# Fitting a nanobody to a charged helical surface

The site on the DUF465 domain-containing protein from Deltaproteobacteria bacterium RBG_13_65_10 is a helical surface where glutamates, lysines and arginines lie among tyrosines and aliphatic residues. Water solvates the charged groups well, so a binder has to cover nonpolar surface without burying charges that lack a partner. The binder here is a 125-residue nanobody (VHH).

Target sequence, possibly one domain of the protein: MDAKDEALIAEVAKENEELKKLWEEHLEYKRKIGNLDGRPYLTAEQEIERKRLQKYKLAGKDRIEEIVRPYRQ

Starting nanobody: QVQLQESGGGLVQAGGSLRLSCAASGHTSSIQIVGWFRQAPGKEREFVGAIRTITDRTSYADSVKDRFTISRDNAKNTVYLEMNNLKPEDTAVYYCAAVDIPFVDESRPSSYAYWGQGTQVTVSS

Co-folded model of the target and the binder:
């Protein structure tokens, strides 16, 4: 998401509790994936975790897009 | 698979406090939501509250808001339900439940795949 999209999400989240929750979760998934991607090796368990986090991040992003689409100009 | 075990139930005076524990074992890293439910005799299972493990965001039923607090200890794979200012109407069997999918309604029992066996809480007047 670009900076314009993130600004829109932040404004809408002030009045939309579902969007606020989804955005907070999206940022946390992104952070956890980044921490894993910073490692030289991942264990098999960490690889499974990374794939799961990516799946959930993408699903959350799709839901965020559904909520913000009516607000785009 | 995930296994859940509640503990900490018992008899308490009205106005008192109690802390329940929900210990998880098995594939616990996959858990996305832990919920607390309660069931009084002859009634349907009622939502109490939930915690989302990714952010530790909590939610509560209106009847327990401001009296009950849910928290999590990642190191012990344990979720707690702290119950304060208990009332006789809080008497029930309390269940913890878990699900490994994040985008479900946490207030519905049907959203949860794994359930504990329950712990009895009795609040005397």
């Amino acid at each position: 998401m670009d900076a314009k999209d993130e600004a829109l999400i932040a404004e809408v989240a002030k009045e939309n509790e579902e969007l606020k929750k989804l955005w907070e979760e999206h940022l946390e998934y992104k952070r956890k994936i980044g921490n894993l991607d910073g490692r030289p090796y991942l264990t098999a368990e960490q690889e499974i975790e990374r794939k799961r986090l990516q799946k959930y991040k993408l699903a959350g992003k799709d839901r965020i897009e559904e909520i913000v689409r009516p607000y785009r100009q | 698979q995930v296994q859940l075990q509640e503990s900490g139930g018992g008899l308490v005076q009205a106005g008192g406090s109690l802390r329940l524990s929900c210990a998880a074992s098995g594939h616990t890293s996959s858990i996305q939501i832990v919920g607390w439910f309660r069931q009084a005799p002859g009634k349907e299972r009622e939502f109490v509250g939930a915690i989302r493990t990714i952010t530790d965001r909590t939610s509560y039923a209106d009847s327990v808001k401001d009296r009950f607090t849910i928290s999590r200890d990642n190191a012990k794979n344990t979720v707690y339900l702290e119950m304060n200012n208990l009332k006789p109407e809080d008497t029930a069997v309390y269940y913890c439940a878990a699900v490994d999918i994040p985008f479900v309604d946490e207030s519905r029992p049907s959203s949860y795949a794994y359930w504990g066996q329950g712990t009895q809480v009795t609040v005397s007047s």

Every structure and every effect on binding described here comes from computation, not from experiment. Residues are numbered sequentially along each chain, without an antibody numbering scheme, and all mutations are in the binder. Each round modifies the running best, initially the starting nanobody, which cannot be placed on the target with confidence.

## Round 1: Q32M + I101D

Q32M in CDR1 and I101D in CDR3 are together predicted to stabilize the complex. A defined binding mode appears, with binder M32 lying against target Y29 and Y56, while binder D101 makes no lasting contact. A flexible thioether suits aromatic rings, and aspartate may suit an exposed loop position better than isoleucine, but their contributions cannot be separated. Both mutations enter the running best.

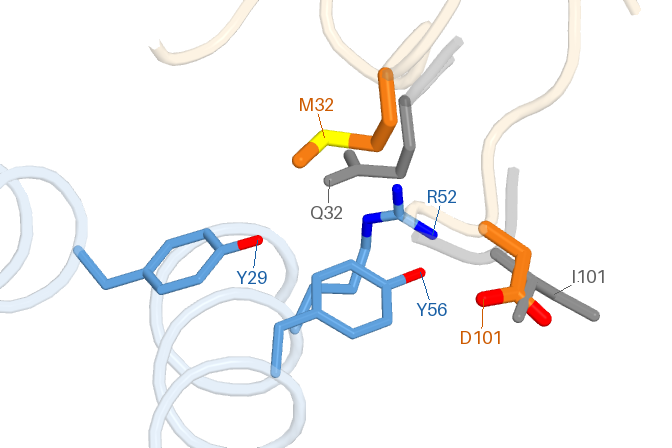
Q32M + I101D near target Y29, R52 and Y56, with old side chains in gray, new ones in orange and target residues in blue. In every panel, a dashed line is a polar contact in that particular model; the text follows the consensus of the predictions, so the two can differ.

## Round 2: F103W

With F103W in CDR3, the modelled interface deteriorates sharply. Binder F103 rests against target Y56, A59, G60 and R63, whereas the tryptophan variant has no reliable placement. The small alanine and glycine probably leave a hollow that takes a single ring but not the broader indole. F103 stays.

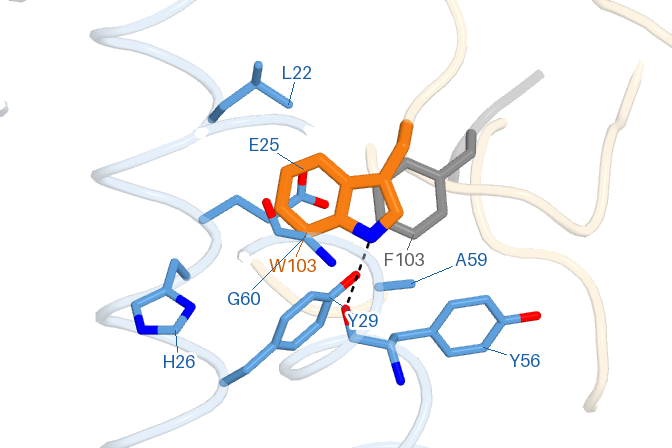
F103W among target L22, Y29, Y56, A59 and G60.

## Round 3: T55H + D101M

The predicted effect of T55H + D101M is strongly negative. Binder T55, in CDR2, sits against target E24 and E25, and binder D101 has no steady partner; after mutation the binding mode is uncertain. Histidine may crowd the glutamates, or the loss of aspartate may alter CDR3. Neither mutation is kept.

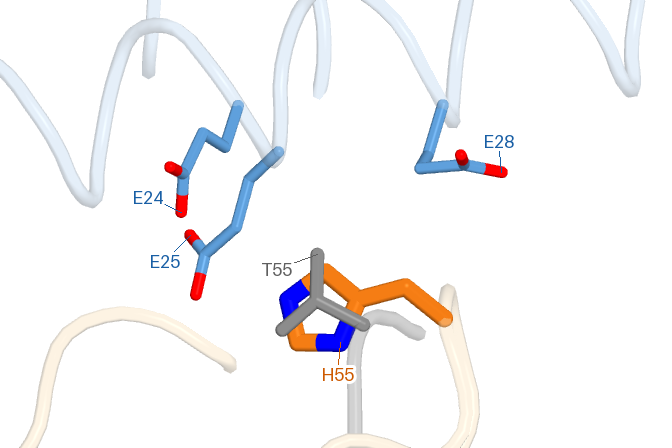
T55H beside target E24, E25 and E28.

## Round 4: M32Q + D101V

M32Q + D101V is predicted to destabilize the complex and is discarded. It gives up the methionine that meets target Y29 and Y56 and returns a branched hydrophobic residue to binder position 101. The result nearly recreates the starting sequence and likewise lacks a defined pose. This agrees with round 1 without showing which position matters more.

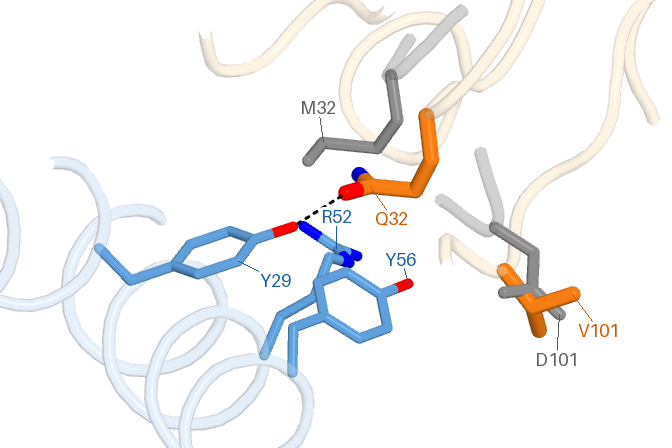
M32Q + D101V with target Y29, R52 and Y56.

## Round 5: P102S + F103R

Changing adjacent CDR3 residues with P102S + F103R makes the modelled interface deteriorate severely. Binder P102 and F103 both touch target Y56, and the phenyl ring also reaches A59, G60 and R63. The variant finds no convincing pose. Serine may loosen the loop, and arginine may be repelled by target R63. The running best is unchanged.

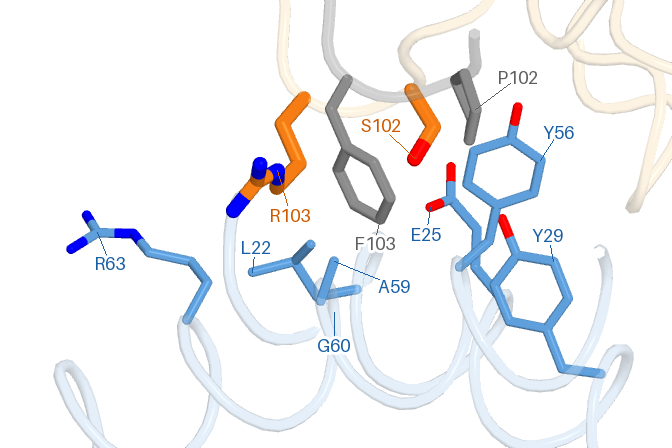
P102S + F103R near target Y29, Y56, A59, G60 and R63.

## Round 6: F103Y + S111G

The CDR3 pair F103Y + S111G has a positive predicted effect. Binder Y103 keeps the ring contacts with target Y56, A59, G60 and R63 and adds hydrogen bonds to the backbone of Y56 and G60. Glycine leaves the helix backbone accessible, which may explain why a hydroxyl fits here. Binder position 111 has no persistent contact before or after, so tyrosine is the likelier contributor, though this round does not isolate it. Both mutations are carried forward.

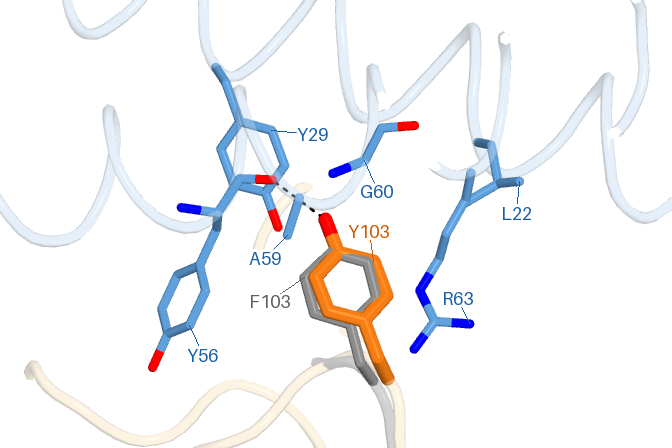
F103Y with target Y56, A59, G60 and R63.

## Round 7: M32L

M32L is predicted to destabilize the complex greatly. Binder M32 lies against target Y29 and Y56, but with leucine the nanobody cannot be positioned reliably. Hydrophobicity alone therefore seems insufficient: the unbranched, sulfur-containing chain may follow the rings in a way that forked leucine cannot. M32 is retained.

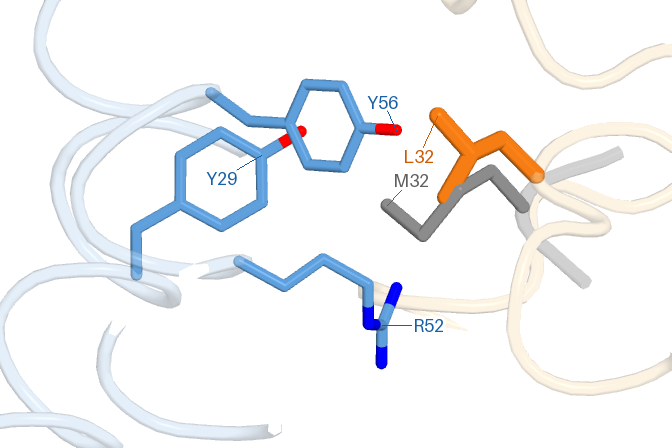
M32L beside target Y29, R52 and Y56.

## Round 8: P102S

On its own, P102S has a strongly negative predicted effect. Binder P102 leans on target Y56, and the serine variant has no well-defined pose. Proline offers a nonpolar ring and restricts the backbone just before binder Y103, so the cost may come from packing, loop shape or both. The proline stays.

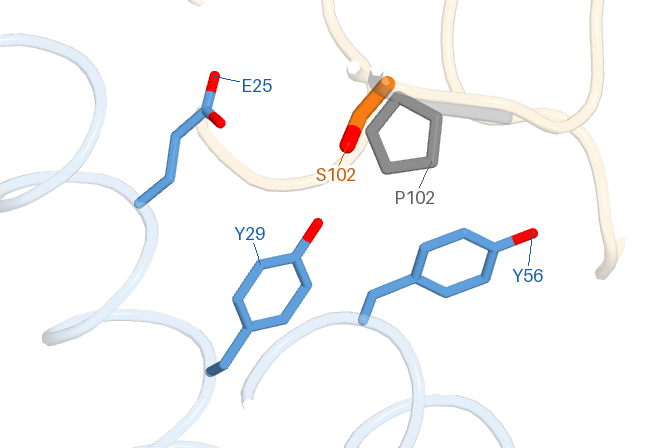
P102S near target E25, Y29 and Y56.

## Round 9: I54W

The modelled interface deteriorates markedly with I54W in CDR2. Binder I54 nestles among target E25, E28, Y29 and K32, where even the charged side chains offer nonpolar stems. With tryptophan, no dependable arrangement emerges, suggesting that a large flat ring fits poorly between these helical turns. The mutation is dropped.

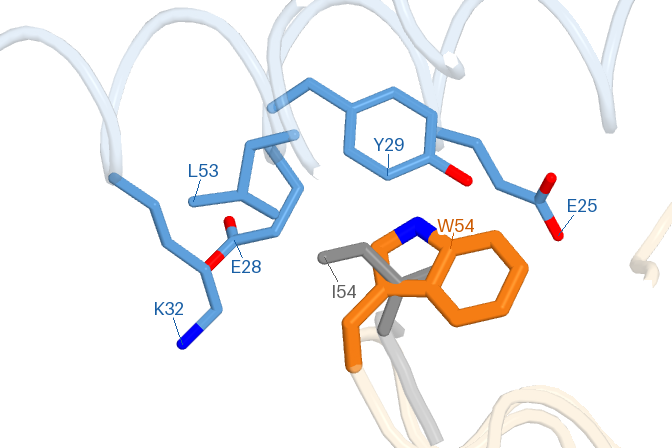
I54W laid onto the earlier design's pose, with target E25, E28, Y29, K32 and L53.

## Round 10: R52Q + P102F

R52Q + P102F is predicted to destabilize the complex severely. Binder R52, in CDR2, forms a salt bridge with target E25 and lies against target K21 despite their like charges. Glutamine cannot supply that ion pair, while phenylalanine replaces the compact proline next to target Y56. The variant's placement is unresolved, and either change could be responsible. Both are set aside.

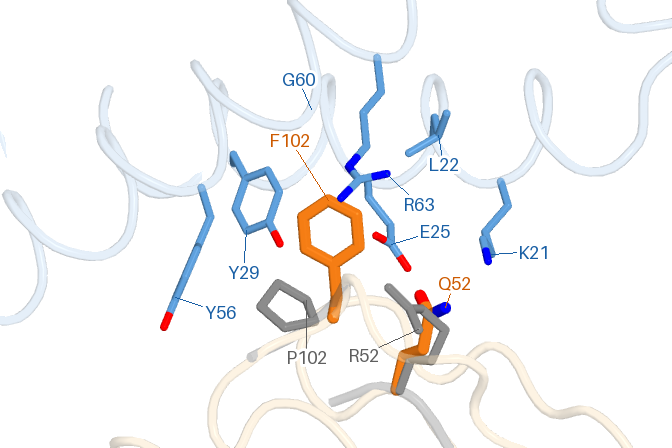
R52Q + P102F superimposed on the earlier design's pose, with target K21, E25, Y29 and Y56.

## Round 11: S29G + R52N

For S29G + R52N, the predicted effect is strongly negative. Binder S29, in CDR1, only grazes target E45, whereas binder R52 pairs with target E25. The variant has no clear binding mode. Loss of the salt bridge would fit both this round and round 10, although glycine could also make CDR1 too mobile. The running best stands.

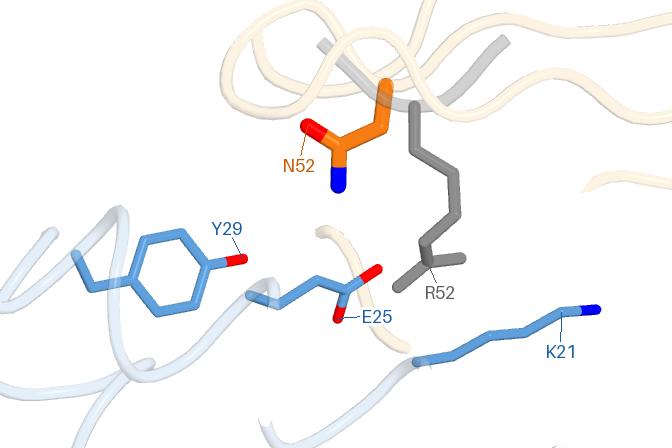
R52N beside target K21, E25 and Y29.

## Round 12: T55N

With T55N, the modelled interface improves greatly. Binder T55 presses against target E24 and E25, while N55 only brushes them, and binder R52 gains packing against E25 alongside its salt bridge. Removing threonine's branch near the backbone may let CDR2 settle more comfortably on the acidic helix. A mutation can thus help a model even as its own contacts recede. N55 joins the running best.

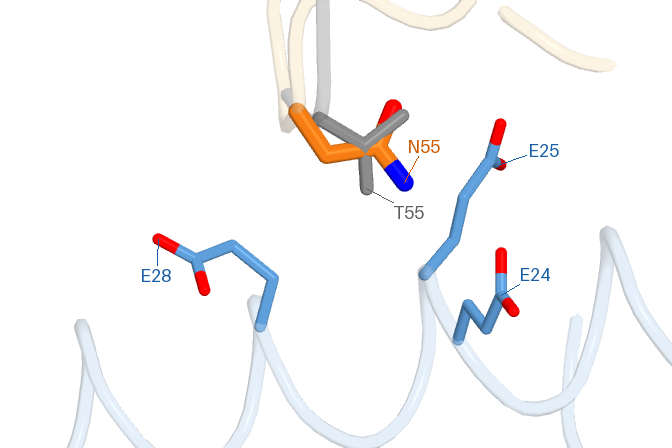
T55N with target E24, E25 and E28.

## Round 13: S30Y + N55R

S30Y + N55R is predicted to destabilize the complex substantially. Binder S30, in CDR1, makes only glancing contact with target R52, as binder N55 does with target E24 and E25. With both enlarged, the pose becomes uncertain. Arginine might seem a natural partner for glutamates, but either position may lack room for a large side chain. Neither mutation is adopted.

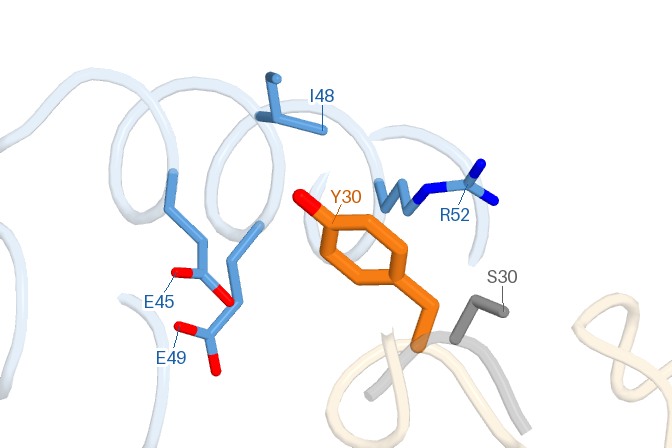
S30Y near target E45, I48, E49 and R52.

## Round 14: S30D + Y103R

Under S30D + Y103R, the modelled interface deteriorates sharply. A pose persists, and binder D30 turns the faint contact with target R52 into a salt bridge. Binder R103, however, merely skims target A59, losing the tyrosine's packing and its hydrogen bonds to the target backbone. The new ion pair apparently cannot repay that loss, though its value alone is unknown. The pair is rejected.

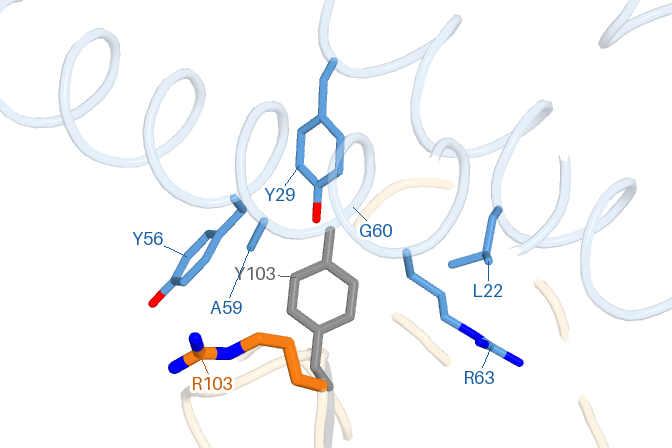
Y103R among target Y56, A59, G60 and R63.

## Round 15: M32Q + Y103F

Restoring two starting residues with M32Q + Y103F has a strongly negative predicted effect. Binder Q32 still touches target Y56 but loses methionine's contact with Y29. Binder F103 remains against target Y56, A59 and G60, without the hydrogen bonds or the R63 contact. Both losses plausibly contribute, and the running best keeps M32 and Y103.

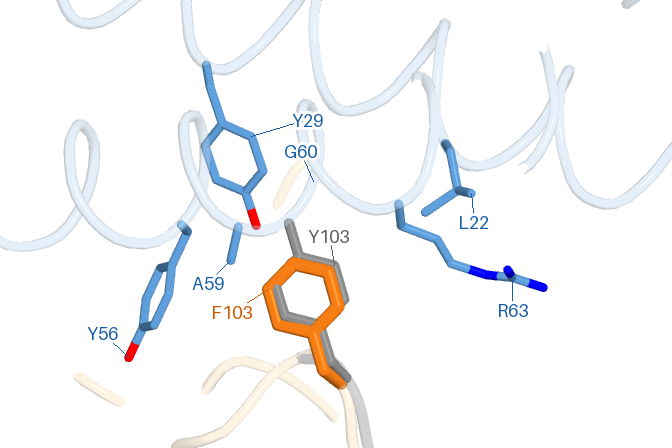
Y103F with target Y29, Y56, A59, G60 and R63.

## Round 16: S30M + I54P

S30M + I54P is predicted to destabilize the complex greatly. Binder S30 has little contact with target R52 to lose, but binder I54 fits against target E25, E28, Y29 and K32. The variant cannot be placed with any certainty. Proline has less reach and lacks a backbone NH, so it may disturb CDR2, although methionine could share the blame. Neither is kept.

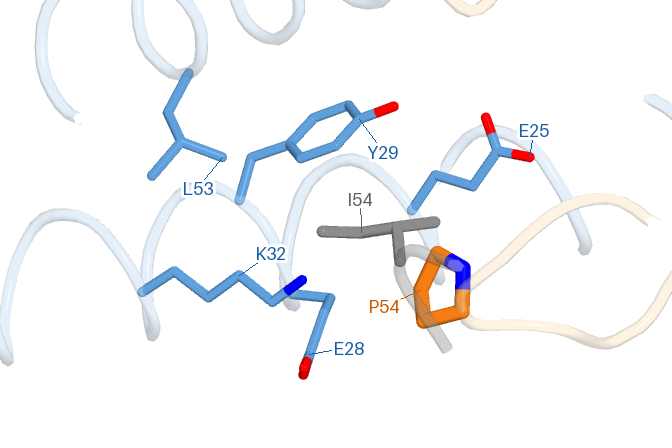
I54P near target E25, E28, Y29, K32 and L53.

## Round 17: I54R

The predicted effect of I54R is strongly negative. Target E25 and E28 border the isoleucine and could in principle attract arginine, yet no credible pose results. Target Y29 and the positive K32 border it too. Taken with the tryptophan and proline variants, this suggests that the spot selects for isoleucine's nonpolar shape despite the nearby acids. I54 remains.

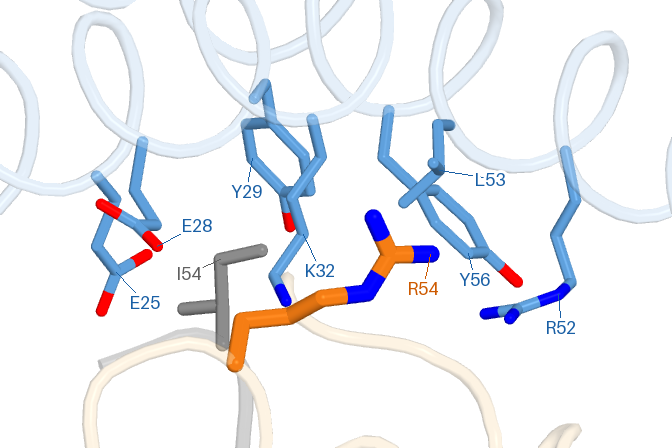
I54R overlaid on the earlier design's pose, with target E25, E28, Y29, K32 and Y56.

## Round 18: N55H + D100N

N55H + D100N makes the modelled interface deteriorate severely. Binder N55 lightly touches target E24 and E25, and binder D100, in CDR3, hydrogen-bonds through its backbone to target Y56. The variant's binding mode is undefined. Asparagine has the same backbone groups, so that contact does not explain the result. Histidine at position 55 accompanies a large loss here and in round 3, but never appears alone. Both mutations are discarded.

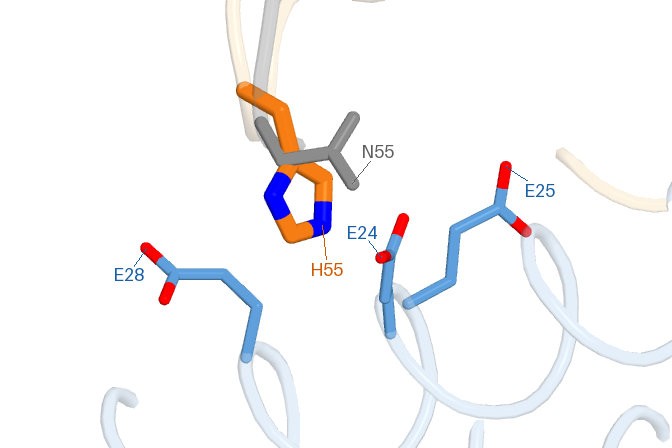
N55H beside target E24, E25 and E28.

## Round 19: Y103F

Y103F alone is predicted to destabilize the complex. The ring still meets target Y56, A59 and G60, but the hydrogen bonds to the target backbone and the contact with R63 disappear. This isolates the value of the hydroxyl and supports the reading of round 6. The loss is smaller than in round 15, implying that M32Q carries its own cost there. Y103 stays.

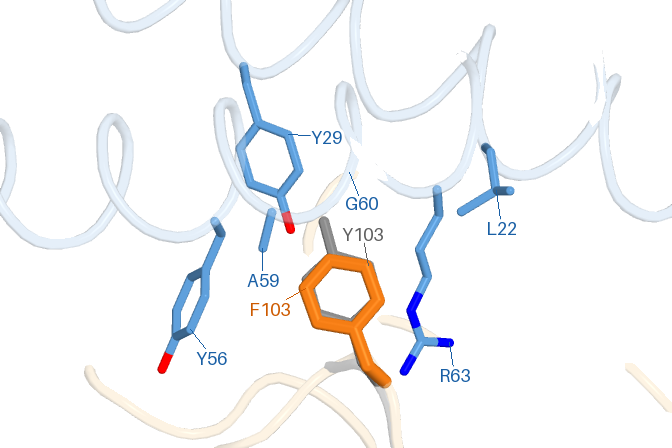
Y103F near target L22, Y56, A59, G60 and R63.

## The resulting design

The overall best is the design from round 12, carrying Q32M + T55N + I101D + F103Y + S111G. Its modelled interface is confident and greatly improved over the start.

Final sequence: QVQLQESGGGLVQAGGSLRLSCAASGHTSSIMIVGWFRQAPGKEREFVGAIRTINDRTSYADSVKDRFTISRDNAKNTVYLEMNNLKPEDTAVYYCAAVDDPYVDESRPSGYAYWGQGTQVTVSS

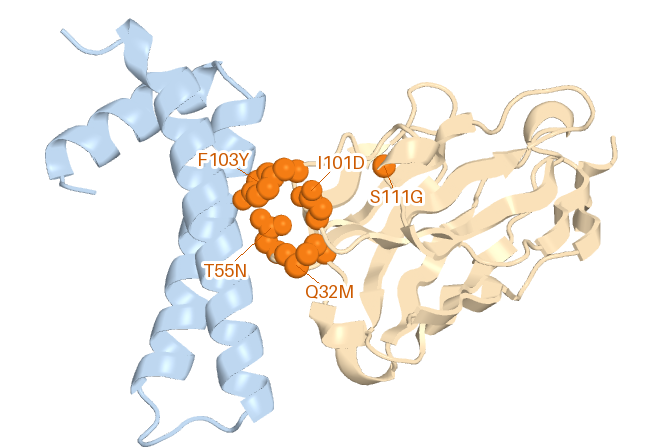
The whole final complex, with the target in pale blue, the binder in pale orange and side chains that differ from the start as orange spheres.

## What this target wants from a binder

The predictions favor a close fit around target Y29 and Y56. Binder position 32 does best with flexible methionine, which reaches both rings, and position 54 with isoleucine, set between target Y29 and its charged neighbors. In CDR3, they favor proline at 102 against target Y56 and tyrosine at 103, whose ring covers target A59 and G60 while its hydroxyl bonds to the helix backbone.

Polar contacts surround this core. Binder R52 pairs with target E25, and binder R57 pairs with target E17 and E24 while lying against K21. The case for these arginines rests mainly on the modelled structure, since R52 is mutated only in combination and R57 not at all. The backbones of binder S29 and D100 hydrogen-bond to target R52 and Y56, respectively. At binder position 55, the predictions favor a small, neutral asparagine that touches the glutamates only lightly. Binder D101 and G111 are carried along without evidence of an individual benefit.

The models argue against leucine or glutamine at binder position 32, tryptophan or arginine at 54, serine at 102, and enlarging the ring or removing the hydroxyl at 103. Every variant that introduces an arginine also fares much worse, although most carry a second mutation. For all the charge on this surface, the predictions favor preserving the shape of the core over trading it for additional ion pairs.